Mutations in a nanobody against 2-iminobutanoate/2-iminopropanoate deaminase

The target was 2-iminobutanoate/2-iminopropanoate deaminase.

Target sequence: MSSIIRKIINTSKAPAAIGPYSQAVVVDRTMYVSGQLGMDPASGQLVEGGVQAQTKQALVNMGEILKEAGCGYDSVVKTTVLLADMNDFVSVNDVYKTFFSSSFPARAAYQVAALPRGGLVEIEAVAVLGPLTEVS

Starting nanobody, numbered sequentially like the target: QVQLQESGGGLVQPGGSLRLSCAASGFTFDDYAMSWVRQAPGEGREWVSSISHDGKYKYYADSVKGRFTIARDNVKNTLYLLMDSLKSDDTAVYYCARGSPYNASRFDSWGQGTQVTVSS

Backbone model:
Amino acid sequence: MSSIIRKIINTSKAPAAIGPYSQAVVVDRTMYVSGQLGMDPASGQLVEGGVQAQTKQALVNMGEILKEAGCGYDSVVKTTVLLADMNDFVSVNDVYKTFFSSSFPARAAYQVAALPRGGLVEIEAVAVLGPLTEVS
Amino acid sequence: QVQLQESGGGLVQPGGSLRLSCAASGFTFDDYAMSWVRQAPGEGREWVSSISHDGKYKYYADSVKGRFTIARDNVKNTLYLLMDSLKSDDTAVYYCARGSPYNASRFDSWGQGTQVTVSS
């Protein structure tokens, strides 16, 4: 019987965890990435430019957390996209699709009452460490 | 131009140990996650282990967990695989592979491989 390994992921290249959470947690080879806002990690502020700029920054922040763990966007198998306004969904998708290639993650997307800091979008993810083999 | 050169393979008895090395050049080594992948005769390639760009996080296939240790030296630009408690099933060509910075599940560069033979 082997013990289950738990790892805490932390990088200064993504917004610091300023509450009772981790940027990501890995259990064995499953990685749970905390919801990312469109926040500039250096300033701690939401980026200007509306929902598309915030989507880009959220996914860049996610990418830095993935890279720190030794994986990337192609390791992501599930995302959840939280929106301040469902009318932004098409605009968010236009940016989102440039970060994920032909093997898109499973996804939920829905509108929430409010996001932290007045954010327009928040994206969380589940990733699997080690290379994934595509089967037909 | 990216170059990866494996060494340290050989013939070993079951229960024995080997240490593999992979010398890297032609790129900024500490920007990349690195992996070991093996291929037994007549089989497809099997992922063995991966290590994050700074060596902080290490991952293993279930078949090698507890027996193999991945490590890297970012000053010498070298990747290692310390193999203990070797079994006949570990007989394979072992490849050093580079993941891309943000798509580390895809290996964009490979070494030529080093043969490990575990004779029963």
């Amino acid at each position: 019987m082997s013990s289950i390994i738990r790892k805490i992921i932390n990088t200064s290249k993504a917004p610091a965890a300023i509450g009772p959470y981790s940027q990501a947690v890995v259990v064995d080879r499953t990685m749970y990435v905390s919801g990312q806002l469109g926040m500039d990690p250096a300033s701690g502020q939401l980026v200007e430019g509306g929902v598309q700029a915030q989507t880009k920054q959220a996914l860049v922040n996610m990418g830095e957390i993935l890279k720190e763990a030794g994986c990337g966007y192609d390791s992501v198998v599930k995302t959840t996209v939280l929106l301040a306004d469902m009318n932004d969904f098409v605009s968010v998708n236009d940016v989102y699709k440039t970060f994920f290639s032909s093997s898109f993650p499973a996804r939920a997307a829905y509108q929430v009452a409010a996001l932290p800091r007045g954010g327009l979008v928040e994206i969380e993810a589940v990733a699997v460490l080690g290379p994934l083999t595509e089967v037909s | 131009q990216v170059q990866l050169q494996e060494s340290g393979g050989g013939l070993v008895q079951p229960g024995g140990s080997l240490r593999l090395s992979c010398a890297a050049s032609g790129f900024t080594f500490d920007d990349y996650a690195m992996s070991w992948v093996r291929q037994a005769p007549g089989e497809g390639r099997e992922w063995v282990s991966s290590i994050s760009h700074d060596g902080k996080y290490k991952y293993y296939a279930d078949s090698v967990k507890g027996r193999f240790t991945i490590a890297r030296d970012n000053v010498k630009n070298t990747l290692y695989l310390l193999m203990d408690s070797l079994k006949s099933d570990d007989t394979a060509v072992y490849y050093c592979a580079r993941g891309s910075p943000y798509n580390a599940s895809r290996f964009d560069s490979w070494g030529q491989g080093t043969q490990v033979t575990v004779s029963s």

Every structure and binding outcome here was computed rather than measured.

Design 1. The starting nanobody served as the parent, and its CDR2 tyrosine 57 was mutated to tryptophan. The tyrosine lay against target Lys7, Ile9, Glu68 and Ala69 and hydrogen-bonded to the Ile8 backbone. With tryptophan, predicted binding came out weaker than for the parent. No reliable pose emerged, so the missing hydroxyl was only a possible cause.

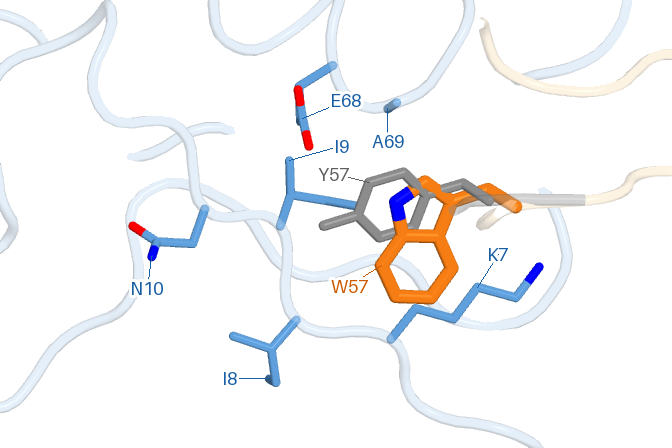
Tyrosine 57 (gray) to tryptophan (orange), with target residues including Lys7, Ile8 and Ile9 in blue. In every panel, a dashed line is a polar contact in that particular model; the text follows the consensus of the predictions, so the two can differ.

Design 2. In CDR3, asparagine 103 was mutated to lysine. The asparagine rested against target Asp74 and hydrogen-bonded to its backbone. I'd call this a predicted loss for binding. The complex was too uncertain to show why, but a positive charge near Asp74 was evidently not enough in this parent.

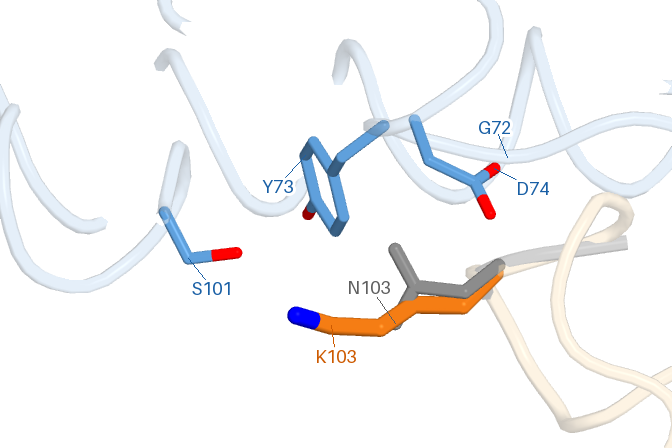
Asparagine 103 to lysine, beside target Tyr73 and Asp74.

Design 3. CDR3 tyrosine 102 was mutated to tryptophan. The tyrosine nestled against target Gly63, Glu64, Lys67 and Tyr73, hydrogen-bonding to Glu64 and, backbone to backbone, to Tyr73. My read of the prediction was a large loss in affinity. The nanobody could not be placed reliably; perhaps the bulkier indole did not fit this site.

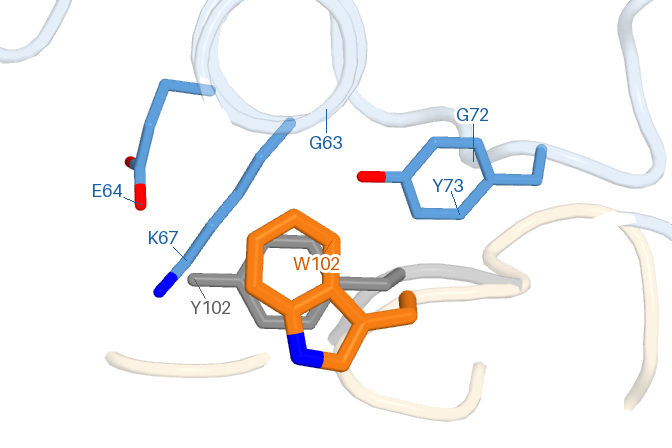
Tyrosine 102 to tryptophan, among target Gly63, Glu64, Lys67 and Tyr73.

Design 4. Two mutations came together: alanine 33 to tyrosine in CDR1, and tyrosine 57 to methionine. Ala33 touched target Gly70, while Tyr57 spanned the target's Lys7 strand and Glu68 helix. What the pair produced was much weaker predicted binding. No trustworthy pose resulted. Crowding at 33 or losing the ring at 57 could each have been responsible.

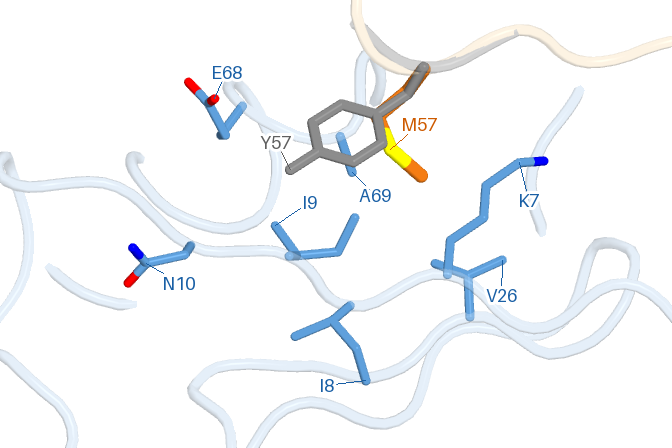
Tyrosine 57 to methionine, overlaid on the parent's pose near target Lys7, Ile9 and Ala69.

Design 5. CDR1 aspartate 31, which only grazed target Lys67, was mutated to isoleucine. With this mutation, computed binding came out far weaker than for the parent. The binding geometry was unresolved, and so faint an original contact did not explain so large an effect.

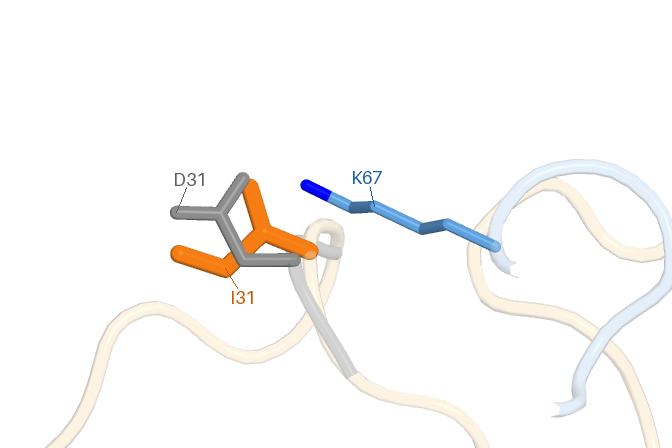
Aspartate 31 to isoleucine, overlaid on the parent's pose beside target Lys67.

Design 6. This design combined tyrosine 57 to arginine with tyrosine 102 to glutamine. The first ring covered target Lys7 and Ile9, and the second lay along the helix bearing Glu64 and Lys67. I'd call the pair a heavy loser for predicted binding. New contacts could not be assigned. Flexible polar chains may have replaced the flat rings poorly, though neither mutation was tested alone.

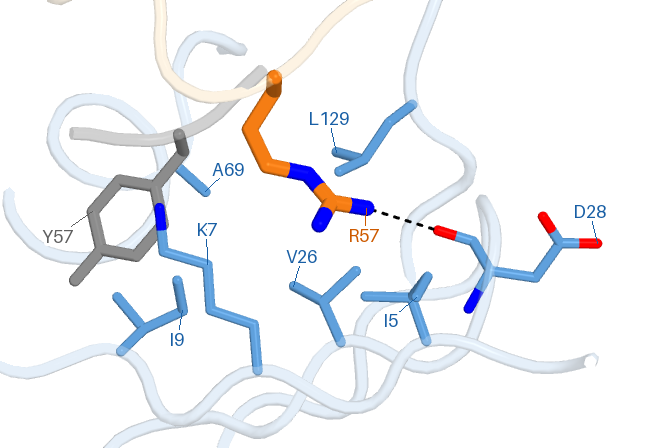
Tyrosine 57 to arginine, with target Lys7, Ile9, Val26 and Asp28.

Design 7. In CDR3, proline 101 was mutated to glutamine and tyrosine 102 to phenylalanine. The proline brushed target Lys67 and Cys71, and the tyrosine hydrogen-bonded to Glu64. My read here was a large predicted drop in affinity. Without a dependable pose, a loosened loop and a missing hydroxyl both remained plausible causes.

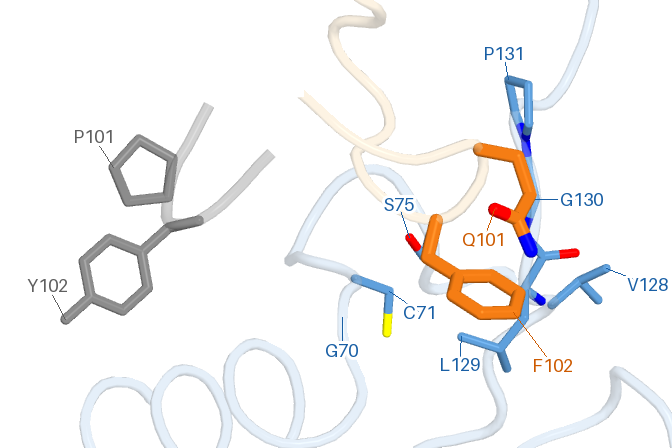
Proline 101 to glutamine and tyrosine 102 to phenylalanine, overlaid on the parent's pose with target Gly70, Cys71 and Leu129.

Design 8. CDR3 serine 105 was mutated to aspartate. The serine hydrogen-bonded to target Ser75, touched Pro131 and bonded through its own backbone to Asp74. What aspartate produced was much weaker modelled binding. Its placement was uncertain, but a carboxylate so near Asp74 would probably have been repelled.

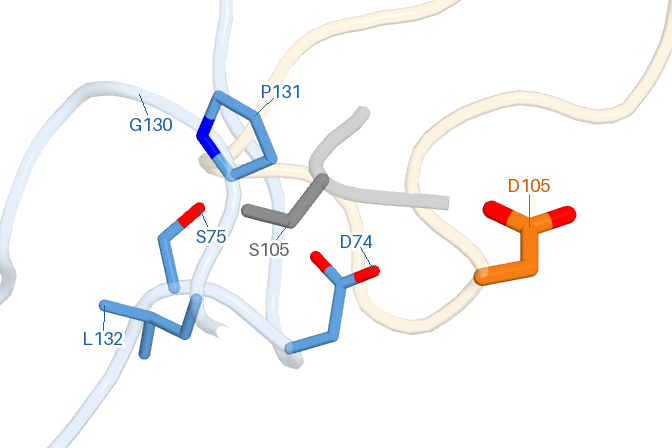
Serine 105 to aspartate, overlaid on the parent's pose near target Asp74, Ser75 and Pro131.

Design 9. CDR2 tyrosine 59 was mutated to valine. The tyrosine leaned on target Leu129 and hydrogen-bonded to the Ala69 backbone. With valine, predicted binding came out far weaker than for the parent. No convincing complex was obtained. A short side chain without a hydroxyl presumably could not bridge those residues.

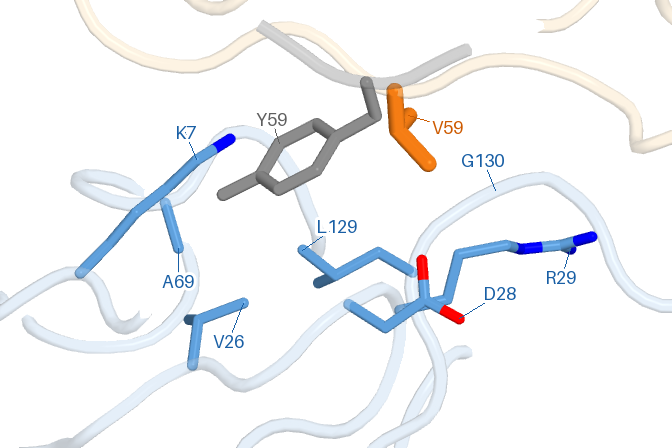
Tyrosine 59 to valine, with target Ala69 and Leu129.

Design 10. CDR2 serine 52, in light contact with target Glu68, Ala69 and Gly70, was mutated to lysine. I'd call this a major loss for predicted binding. The model settled on no clear pose. Lysine may have been too long for the space, whatever its attraction to Glu68.

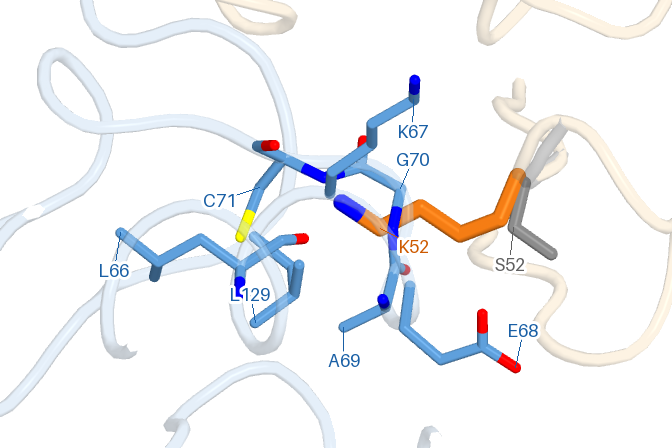
Serine 52 to lysine, overlaid on the parent's pose by target Glu68, Ala69 and Gly70.

Design 11. CDR2 aspartate 54 was mutated to asparagine. The aspartate held its negative charge close to that of target Glu68. My read of the prediction was a large gain in affinity. Asn54 hydrogen-bonded to Glu68, so an amide of nearly the same size had probably turned repulsion into attraction. This design became the parent.

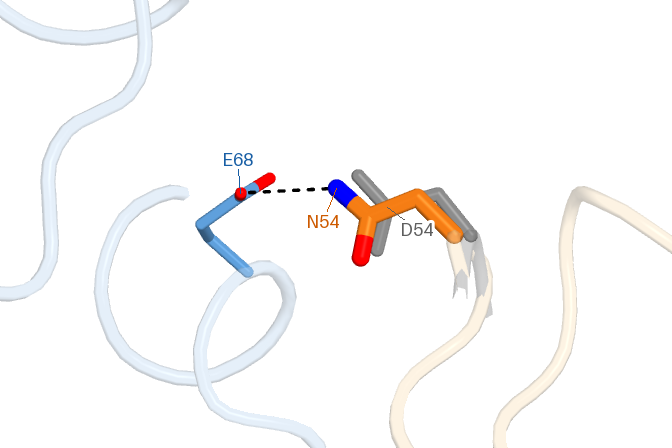
Aspartate 54 to asparagine, beside target Glu68.

Design 12. The Asn54 parent received tyrosine 57 to tryptophan and asparagine 103 to arginine. Tyr57 had hydrogen-bonded to the target backbone at Ile8, and Asn103 at Asp74. What the pair produced was tighter predicted binding. Trp57 lay against target Lys7, Ile8, Ile9 and Ala69, and Arg103 against Asp74. Both hydrogen bonds disappeared, as did a salt bridge from nanobody Lys56 to target Glu68. Larger contact surfaces may have compensated, but neither mutation could be credited alone. Since Trp57 had fared worse in design 1, either its effect depended on its neighbours or Arg103 outweighed it. Both were carried forward.

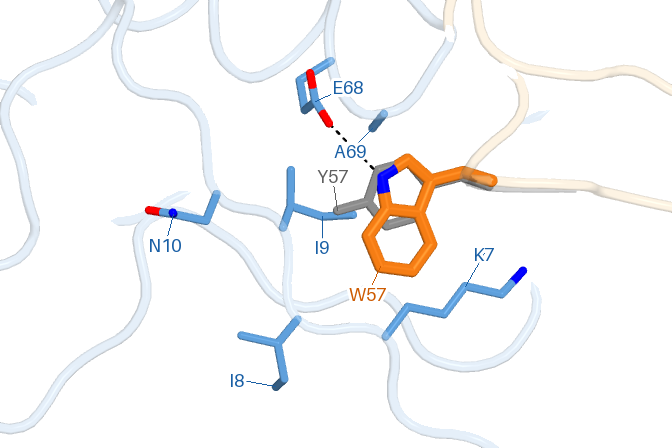
Tyrosine 57 to tryptophan, with target Lys7, Ile8, Ile9 and Ala69.

Design 13. Serine 105, which in this parent hydrogen-bonded to target Ser75, was mutated to tyrosine. With tyrosine, predicted binding came out far stronger than for the parent. Tyr105 settled against target Cys71, Leu129, Gly130 and Pro131 and hydrogen-bonded to the backbones of Gly70 and Gly130. It probably filled space that serine had left open, without the charge that aspartate had brought. Elsewhere, nanobody Arg103 gained a salt bridge to target Asp74 and contact with Tyr73, and the nanobody's Asp31 backbone bonded to target Lys67. Nanobody Ala33 and Phe107 lost touch with target Gly70 and Pro131, respectively, and nanobody Arg106 lost its backbone bond to Asp74. This design became the parent.

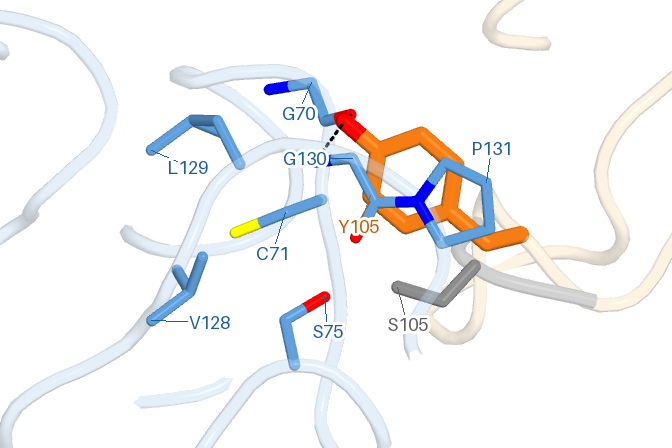
Serine 105 to tyrosine, among target Gly70, Cys71, Leu129, Gly130 and Pro131.

Design 14. Tryptophan 57, which covered target Lys7, Ile8, Ile9 and Ala69, was mutated to aspartate. I'd call this a loser for predicted binding. Asp57 formed a salt bridge with Lys7, and nanobody His53 gained contact with target Glu68. These apparently did not repay the loss of the ring's broad nonpolar surface, and the parent kept Trp57.

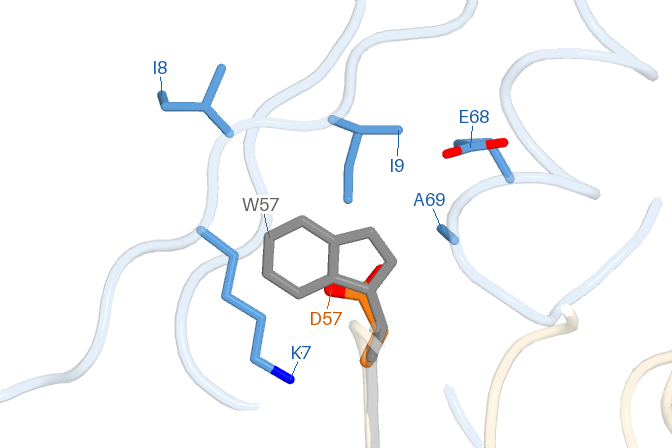
Tryptophan 57 to aspartate, with target Lys7, Ile8, Ile9 and Ala69.

Design 15. Asparagine 54 to aspartate was paired with tyrosine 59 to threonine. Asn54 hydrogen-bonded to target Glu68, while Tyr59 reached the Ala69 backbone and Leu129. My read was a large loss in computed affinity. Asp54 again faced the like charge of Glu68, and Thr59 scarcely reached Leu129. Nanobody Trp47 lost contact with target Arg29, and hydrogen bonds from nanobody Lys58 to target Lys7 and from Tyr105 to target Gly70 vanished. Designs 9 and 11 suggested that both mutations contributed, and neither was kept.

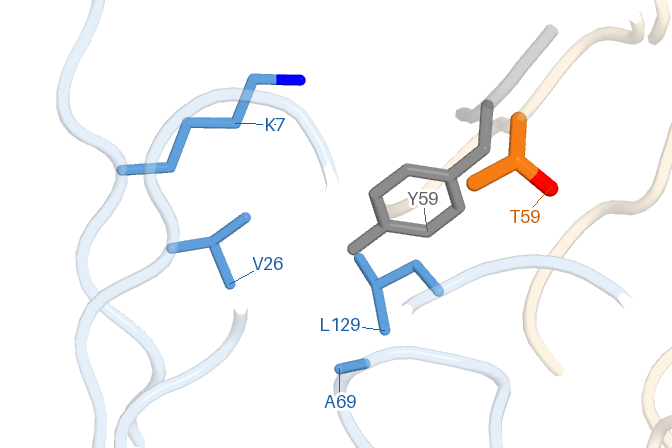
Tyrosine 59 to threonine, with target Lys7, Val26, Ala69 and Leu129.

Design 13 ranked best overall, with predicted binding far stronger than the starting nanobody's. It carried aspartate 54 to asparagine, tyrosine 57 to tryptophan, asparagine 103 to arginine and serine 105 to tyrosine.

Final sequence: QVQLQESGGGLVQPGGSLRLSCAASGFTFDDYAMSWVRQAPGEGREWVSSISHNGKWKYYADSVKGRFTIARDNVKNTLYLLMDSLKSDDTAVYYCARGSPYRAYRFDSWGQGTQVTVSS

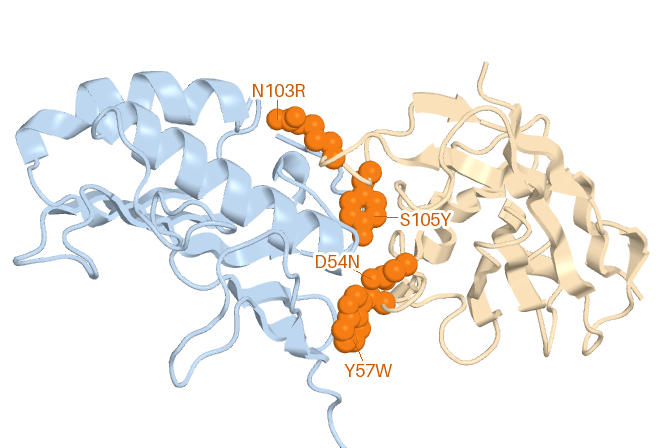
The final complex, with the target pale blue, the nanobody pale orange and the mutated side chains as orange spheres.

Against this target, the predictions most clearly favored a neutral hydrogen-bonding side chain at nanobody position 54, facing target Glu68, and a tyrosine at 105, reaching the target backbone at Gly70 and Gly130. They also favored aromatic rings across the interface: at 57 over the target's Lys7 to Ile9 strand, Tyr59 between target Ala69 and Leu129, and Tyr102 against target Glu64 and Tyr73. Arginine at 103 suited target Asp74 in the final model, although it was only introduced alongside Trp57, and lysine alone had fared worse.

The predictions disfavored negative charge beside target Glu68 or Asp74, trading interface rings for short or flexible side chains, and enlarging Tyr102 to tryptophan. They also favored keeping nanobody Asp31 and Ser52, where even light contacts did not mean that a position was free to change.